The target was polyhydroxyalkanoic acid synthase from Pseudomonadota, possibly just one domain of it.

Target sequence: MAEIFIQRDHTLGMEKARAVAAQWQKEAEEDWGMDCTYVANETNEKGEVQDRLNFERAGASGHLCVTATHLSMRLELGFLMASFKDKIEEKISSNLDKLLG

Starting minibinder sequence: QKQQEEQQVIKKLKELLKLAKSGEMDPTEAVVEALDFVEESIKEMKKKGMKPSKKFVPKIWDLLMAIMAAAAAQQ

Predicted complex (target, then binder):
Amino acid sequence: MAEIFIQRDHTLGMEKARAVAAQWQKEAEEDWGMDCTYVANETNEKGEVQDRLNFERAGASGHLCVTATHLSMRLELGFLMASFKDKIEEKISSNLDKLLG
Amino acid sequence: QKQQEEQQVIKKLKELLKLAKSGEMDPTEAVVEALDFVEESIKEMKKKGMKPSKKFVPKIWDLLMAIMAAAAAQQ
């Protein structure tokens, strides 16, 4: 089992960060065949408002969190995909950077 | 036009699976090439205003998982 963890700081603000999370959800569902659940307006341990997008499919599961200034993504890879962690992480990082613009 | 492009992607992935199973191509390299090819193909289709059909993505992932399984069997 392998884990991918990606973080990015941004200056988009919450409204635009939510648009990024929504676009990620659309692409996860349409391009990656994932099942997604969106949880809005959580309060994290720092007292900040965050939204959390959970996603899963056979072989992979994870979540993406956005705040007004931060985006984090965590993906757990099953046995078959774990050997290709570096390649998968490269593709995800590229896509997240494109979405954050 | 969309059906033709989707069929070309499926044909390429079936070729990579065949090469990985026969040993003509390193199975790990076949997985990497398949992932790159799928990503580029989907980007190309979206650039032309084409949305992948509902059955295309599941078919792609079935083939990708088959190639990954072939790589695992070669260890």
């Amino acid at each position: 089992m392998a884990e991918i963890f990606i973080q990015r700081d941004h200056t988009l603000g919450m409204e635009k960060a939510r648009a990024v999370a929504a676009q990620w959800q659309k692409e996860a569902e349409e391009d990656w065949g994932m099942d997604c659940t969106y949880v809005a307006n959580e309060t994290n341990e720092k007292g900040e408002v965050q939204d959390r997008l959970n996603f899963e499919r056979a072989g992979a599961s994870g979540h993406l969190c956005v705040t007004a200034t931060h985006l984090s993504m965590r993906l757990e890879l099953g046995f078959l995909m774990a050997s290709f962690k570096d390649k998968i992480e490269e593709k995800i990082s590229s896509n997240l950077d494109k979405l954050l613009g | 036009q969309k059906q033709q492009e989707e069929q070309q992607v499926i044909k390429k992935l079936k070729e990579l699976l065949k090469l990985a199973k026969s040993g003509e191509m390193d199975p790990t390299e076949a997985v990497v090439e398949a992932l790159d090819f799928v990503e580029e193909s989907i980007k190309e289709m979206k650039k032309k205003g084409m949305k992948p059909s509902k059955k295309f993505v599941p078919k792609i992932w079935d083939l990708l998982m088959a190639i990954m399984a072939a790589a695992a069997a070669q260890q």

All structures and effects described here were computed, and none was measured by experiment.

The first mutant changed glutamate 39 to asparagine, lysine 51 to tyrosine, tryptophan 61 to asparagine and alanine 71 to isoleucine. The binder's Glu39 had formed a salt bridge with target Lys91, while Trp61 lay against target Trp32, Arg57 and Met81 and hydrogen-bonded to the Asp31 backbone. The other two made only glancing contacts. After these mutations, the binder was predicted to bind more loosely. No reliable pose emerged, and losing either the ring or the charge could have been responsible.

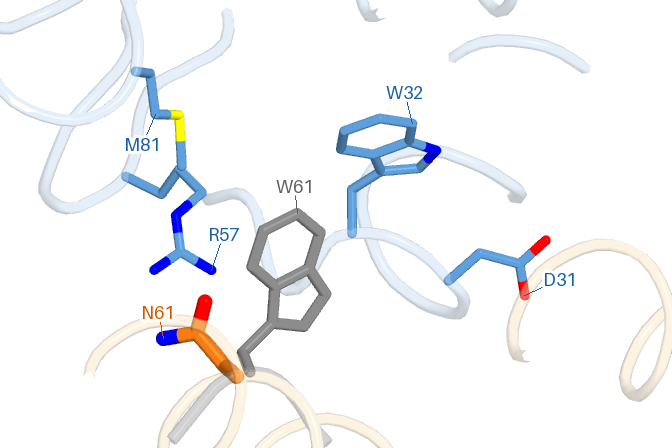
Tryptophan 61 to asparagine, overlaid on the parent's pose near target Asp31, Trp32, Arg57 and Met81, with the old side chain gray, the new one orange and target residues blue. Only one of the repeated predictions is pictured each time, with dashes for its possible hydrogen bonds; some don't hold up in repeat predictions, and the text doesn't count them.

A single change was then made to the binder's second helix: aspartate 36 to glutamate. The aspartate had paired with target Lys87 and Lys91. The predicted outcome was a decline in binding, with no dependable placement on the target. Since the charge was conserved, the extra methylene probably put the carboxylate in a poorer position between the lysines.

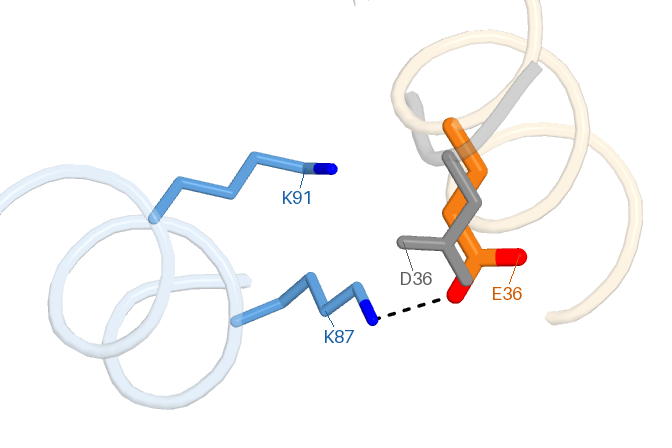
Aspartate 36 to glutamate, with target Lys87 and Lys91.

Next came glutamate 39 to glutamine, isoleucine 42 to methionine, lysine 46 to tyrosine and alanine 72 to valine. Glu39 and Lys46 had formed salt bridges with target Lys91 and Asp31, respectively, while Ile42 grazed target Asp31 and Ala72 grazed Leu80. With these mutations present, the binder's hold was expected to loosen. The pose was uncertain, plausibly because both ion pairs had been removed.

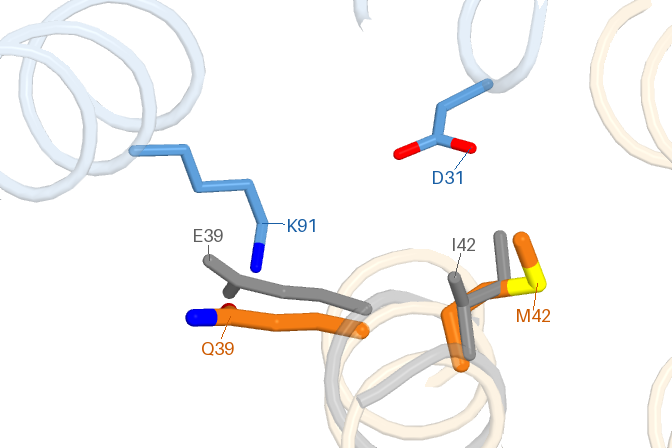
Glutamate 39 to glutamine and isoleucine 42 to methionine, overlaid on the parent's pose beside target Lys91 and Asp31.

Another mutant combined valine 31 to tyrosine, glutamate 39 to tryptophan, tryptophan 61 to glutamine and methionine 68 to valine. The binder's Val31 and Met68 had rested on target Phe84, with Met68 also reaching Met81. Glu39 had held target Lys91, and Trp61 had covered the patch around target Trp32. As a variant of the parent sequence, this was a weaker predicted binder. It could not be placed reliably, and too many contacts had changed to single out a cause.

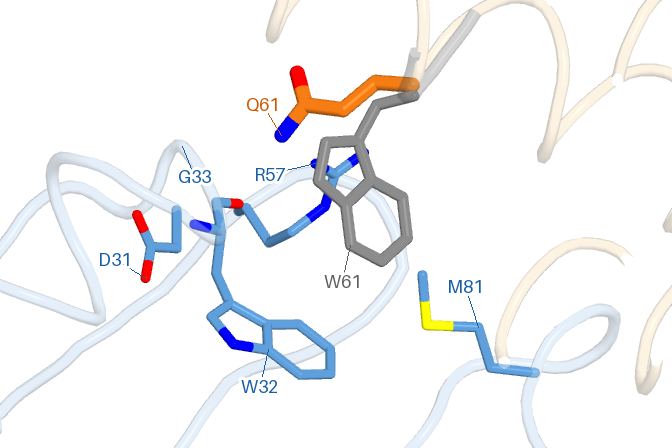
Tryptophan 61 to glutamine, overlaid on the parent's pose near target Trp32, Arg57 and Met81.

Valine 31 to glutamate, leucine 35 to glutamine and tryptophan 61 to isoleucine followed. These residues had respectively contacted target Phe84, brushed its Lys87 and Lys91, and covered its Trp32 patch. Once the mutations were introduced, the modelled interaction weakened and had no well-defined pose. A carboxylate would be a poor neighbor for a phenyl ring, and isoleucine, though hydrophobic, lacks the breadth of an indole.

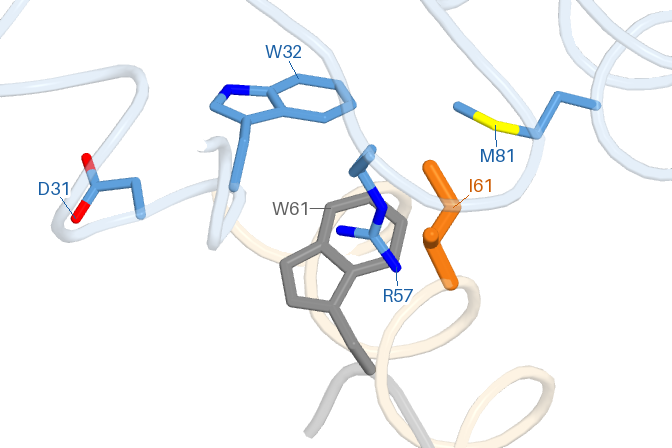
Tryptophan 61 to isoleucine, with target Asp31, Trp32, Arg57 and Met81.

Threonine 28 to asparagine was paired with valine 32 to asparagine. Thr28 had leaned on target Phe84, and Val32 on target Lys87. Owing to this pair, the complex was predicted to strengthen, and the mutant became the parent sequence. Asn28 kept the Phe84 contact, while Asn32 only skimmed Phe84 and Lys87. Polar amides may have suited this edge of the interface, but the contacts offered no clear explanation.

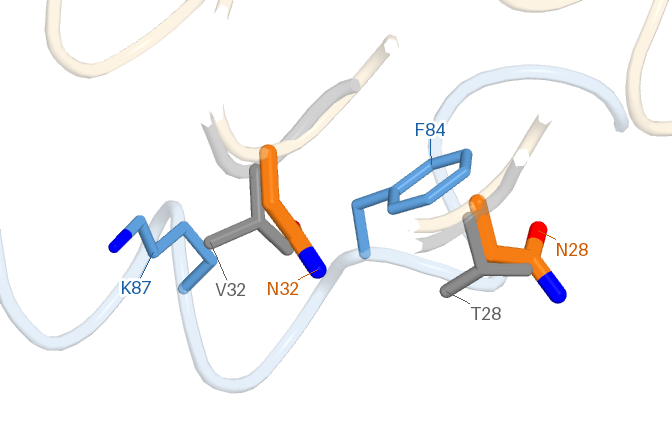
Threonine 28 to asparagine and valine 32 to asparagine, with target Phe84 and Lys87.

The next mutant carried aspartate 36 to glutamine, proline 52 to methionine and methionine 65 to glutamate. Asp36 had bridged the two target lysines, Pro52 sat in a loop just touching target Asp31, and Met65 lay on target Leu80. After these mutations, the binder was expected to bind far more loosely. No convincing pose remained. Neutralizing the lysines' partner and putting a charge against leucine were both plausible causes.

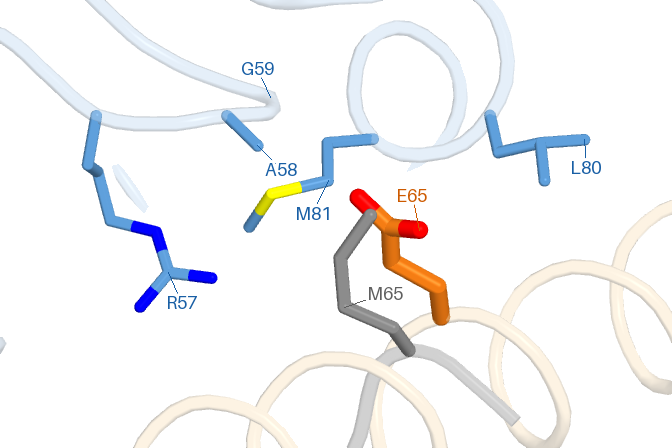
Methionine 65 to glutamate, with target residues including Arg57, Leu80 and Met81.

One change was then made in the third helix: tryptophan 61 to arginine. The indole had been lying against target Trp32, Arg57 and Met81. The computed outcome was a steep decline in binding, without a trustworthy pose. This mutation isolated the position and suggested that the broad aromatic surface mattered. Arginine would also have brought a like charge toward target Arg57.

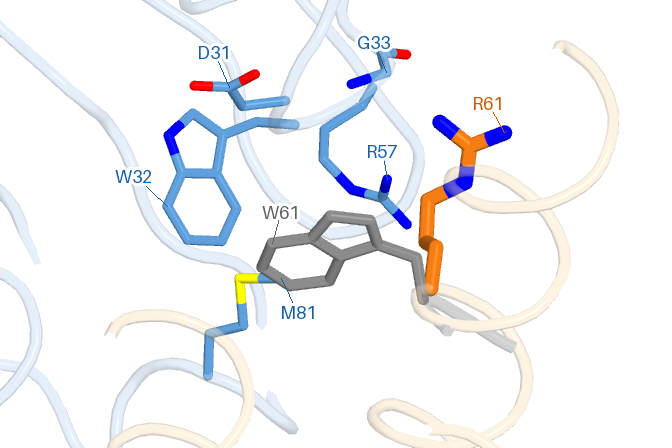
Tryptophan 61 to arginine, overlaid on the parent's pose near target Trp32, Arg57 and Met81.

Proline 58 to aspartate altered a residue in the same helix that had no consistent target contact. With this mutation present, the binder's hold was predicted to tighten, and it was carried forward. Asp58 made no lasting contact either, but the binder's Met65 now reached target Met81. Removing proline may have let the helix settle differently, and an acid may have suited the nearby positive charges.

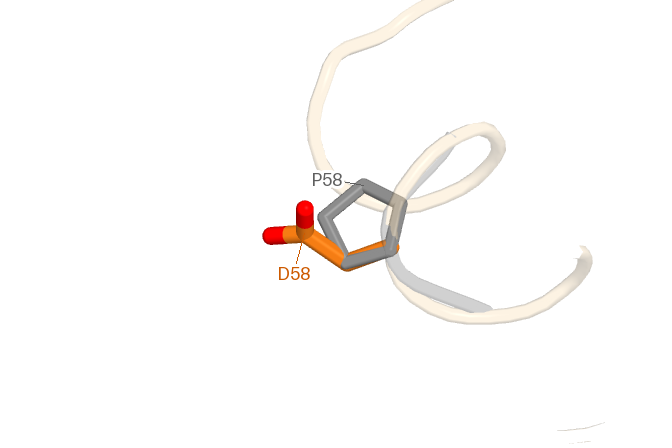
Proline 58 to aspartate, with no target residue close enough to be drawn.

Glutamate 39 to alanine came together with lysine 51 to arginine, alanine 69 to asparagine and alanine 72 to arginine. Glu39 and Lys51 had paired with target Lys91 and Glu30, respectively. Ala69 had rested on target Leu80, and Ala72 had grazed Phe79 and Leu80. Relative to the parent sequence, this was a much weaker predicted binder. Arg51 kept its salt bridge, and Arg72 lay against target Phe79 and Leu80 and hydrogen-bonded to Ser83. However, Ala39 could not form an ion pair, Asn69 eased off Leu80, and Trp61 and Met65 each lost a contact. These losses may have outweighed the additions.

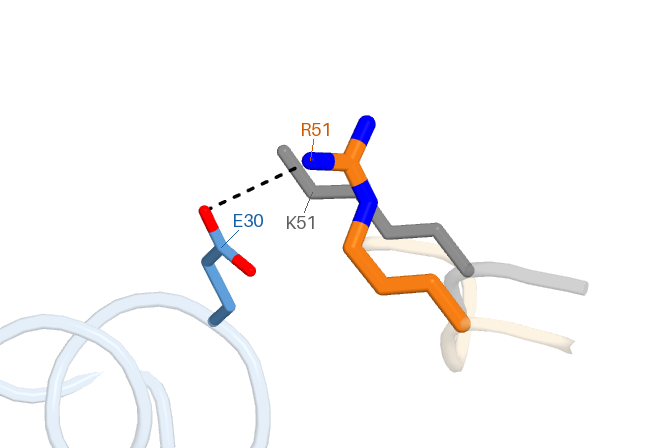
Lysine 51 to arginine, with target Glu30.

Proline 27 to alanine, lysine 47 to arginine and isoleucine 60 to valine all involved residues with no persistent target contact. Once they were introduced, the modelled interaction strengthened, giving a new parent sequence. The replacements also stayed off the target, but the binder's Val38 and Ile42 now met target Trp32, and Lys46 settled against Asp31. Trp61 lost its hydrogen bond to target Asp31, and Met65 its contact with Met81. The benefit was presumably indirect, through a shift in how the helices sat.

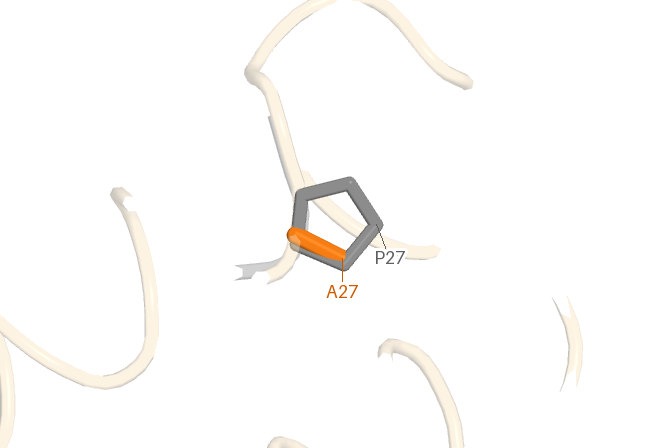
Proline 27 to alanine, with no target residue near enough to be shown.

Glutamate 39 to tryptophan, proline 52 to histidine, tryptophan 61 to arginine and methionine 68 to leucine were tried together. Glu39 had paired with target Lys91, and Pro52 had brushed Glu30 and Asp31. Trp61 had covered target Trp32, Arg57 and Met81, and Met68 had spanned Leu80, Met81 and Phe84. Owing to these mutations, the complex was predicted to weaken greatly, and its pose was unresolved. Arg61 had already been damaging alone, so little could be inferred about the others.

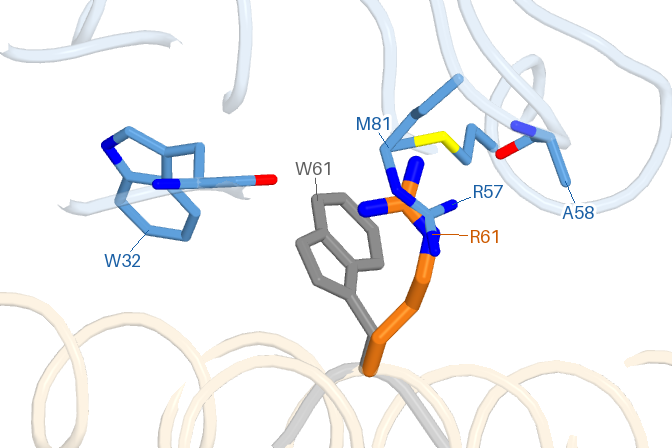
Tryptophan 61 to arginine, overlaid on the parent's pose near target Trp32, Arg57, Ala58 and Met81.

Alanine 72 to lysine replaced a methyl group that had only just reached target Phe79 and Leu80. After this mutation, the binder was predicted to bind much more loosely, and no credible pose was found. Mutants containing valine or arginine here had also lost ground, so this hydrophobic edge seemed to prefer a small residue.

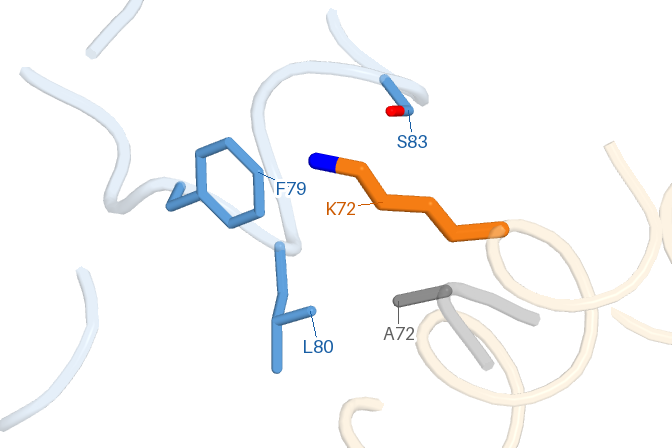
Alanine 72 to lysine, with target Phe79, Leu80 and Ser83.

Four changes were then made to the binder: glutamine 1 to asparagine, glutamate 39 to threonine, methionine 65 to leucine and alanine 69 to serine. Gln1 had no regular contact, Glu39 paired with target Lys91, Met65 lay on target Leu80, and Ala69 grazed it. The predicted outcome was improved binding, and all four were kept. Thr39 hydrogen-bonded to Lys91 and touched target Trp32, while Leu65 and Ser69 preserved the Leu80 contacts. The binder's Asp58 gained a salt bridge to target Arg57 as Lys51 lost its own to Glu30. The new pairing may have helped, but no mutation could be credited alone.

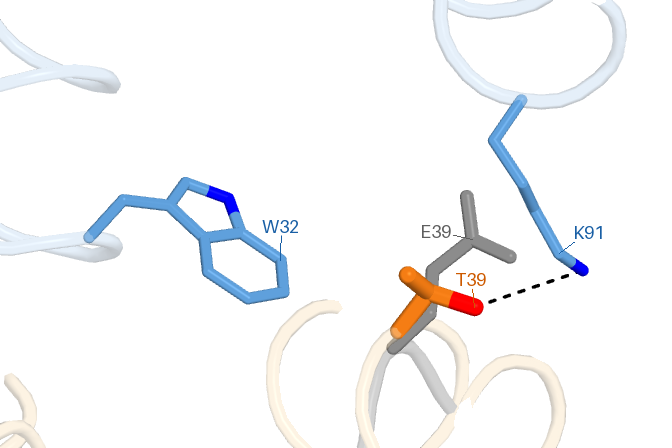
Glutamate 39 to threonine, with target Trp32 and Lys91.

Leucine 35 to methionine changed a residue that by then rested on target Lys87. With this mutation present, the binder's hold was expected to loosen sharply. Met35 retained Lys87 and added target Phe84, and some contacts appeared elsewhere. However, the binder's Val38 and Thr39 came away from target Trp32, and Lys46 no longer lay snugly on Asp31. The longer side chain may have displaced the second helix.

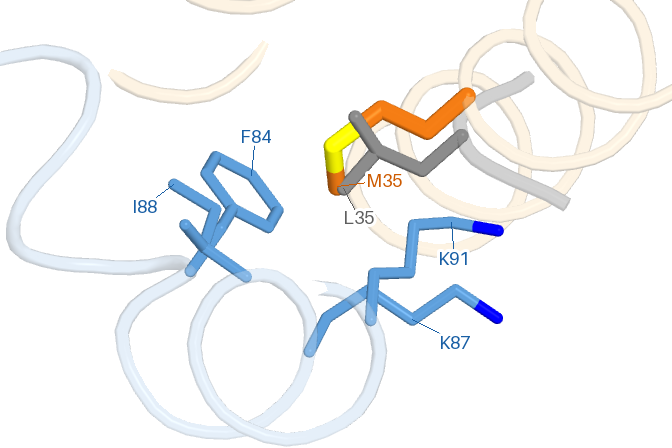
Leucine 35 to methionine, with target Phe84, Lys87, Ile88 and Lys91.

Glutamate 29 to aspartate was combined with valine 38 to alanine and threonine 39 to glutamate. Glu29 had no stable contact, Val38 and Thr39 both touched target Trp32, and Thr39 hydrogen-bonded to Lys91. This mutant was a stronger predicted binder than the parent sequence and replaced it. Ala38 only skimmed Trp32, but Glu39 and Lys51 regained their salt bridges to target Lys91 and Glu30. Trp61 moved its backbone hydrogen bond from target Trp32 to Ala58. The recovered ion pairs plausibly made up for the lighter packing.

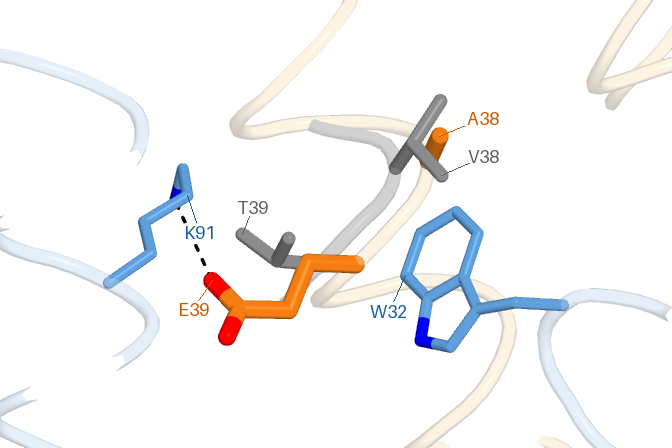
Threonine 39 to glutamate and valine 38 to alanine, with target Trp32 and Lys91.

Glutamate 39 to threonine was tried again, with proline 52 to leucine and glutamine 74 to serine. Glu39 had paired with target Lys91, Pro52 had brushed target Glu30, and Gln74 had no regular contact. Once these were introduced, the modelled interaction weakened. Thr39 made the same contacts as before, but Lys51 left target Glu30 and Trp61 lost its packing on target Trp32. Since threonine had also appeared in an improved mutant, either its value depended on context or another mutation, perhaps Leu52 in the loop, was responsible.

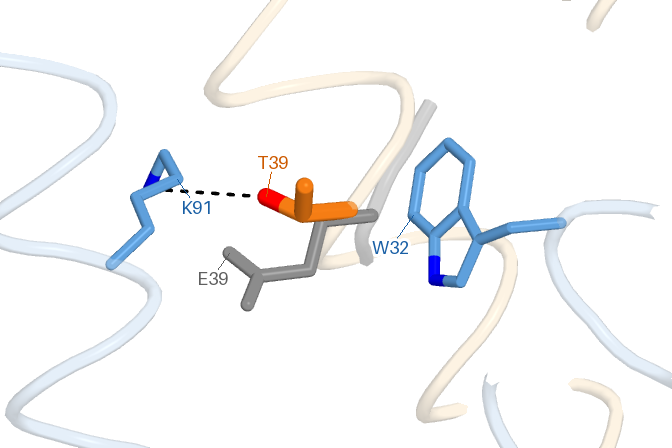
Glutamate 39 to threonine, with target Trp32 and Lys91.

The best design was therefore the mutant that introduced Asp29 and Ala38 and restored Glu39. It had a confidently modelled interface and was predicted to bind far better than the starting design.

Final sequence: NKQQEEQQVIKKLKELLKLAKSGEMDANDAVNEALDFAEESIKEMKRKGMKPSKKFVDKVWDLLLAIMSAAAAQQ

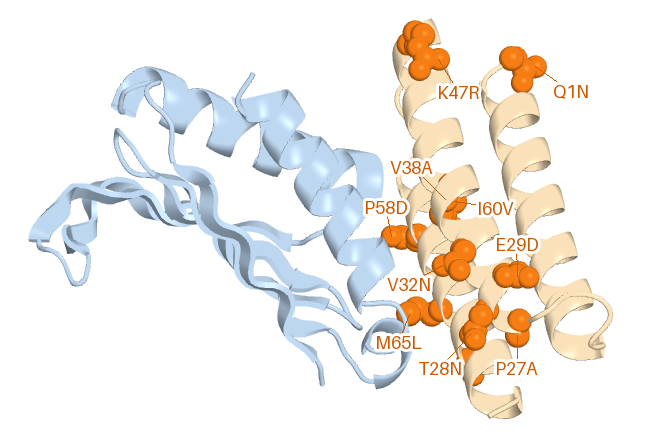
The whole final complex, with the target pale blue, the binder pale orange and side chains that differ from the start as orange spheres.

Overall, the predictions favored a hydrophobic center bordered by complementary charges. On the binder, Trp61 supplied a broad aromatic face to target Trp32, Arg57 and Met81, with Ile42 and Val57 adding aliphatic contacts at Trp32. The target's Leu80, Met81 and Phe84 suited the nonpolar Val31, Leu65 and Met68, flanked by the small, polar Asn28 and Ser69.

Around that center, the models favored a short acid at binder position 36 for target Lys87 and Lys91. Glutamate at 39 also paired with Lys91, although threonine was workable in one background. The binder's Lys46 and Lys51 matched target Asp31 and Glu30, and its Asp58 matched Arg57.

The clearest things to avoid, each predicted to weaken binding on its own, were arginine at 61, glutamate at 36, methionine at 35 and lysine at 72. Extra contacts did not guarantee a gain, whereas changes away from direct contact, including both mutants that replaced a helical proline, improved the predicted binding.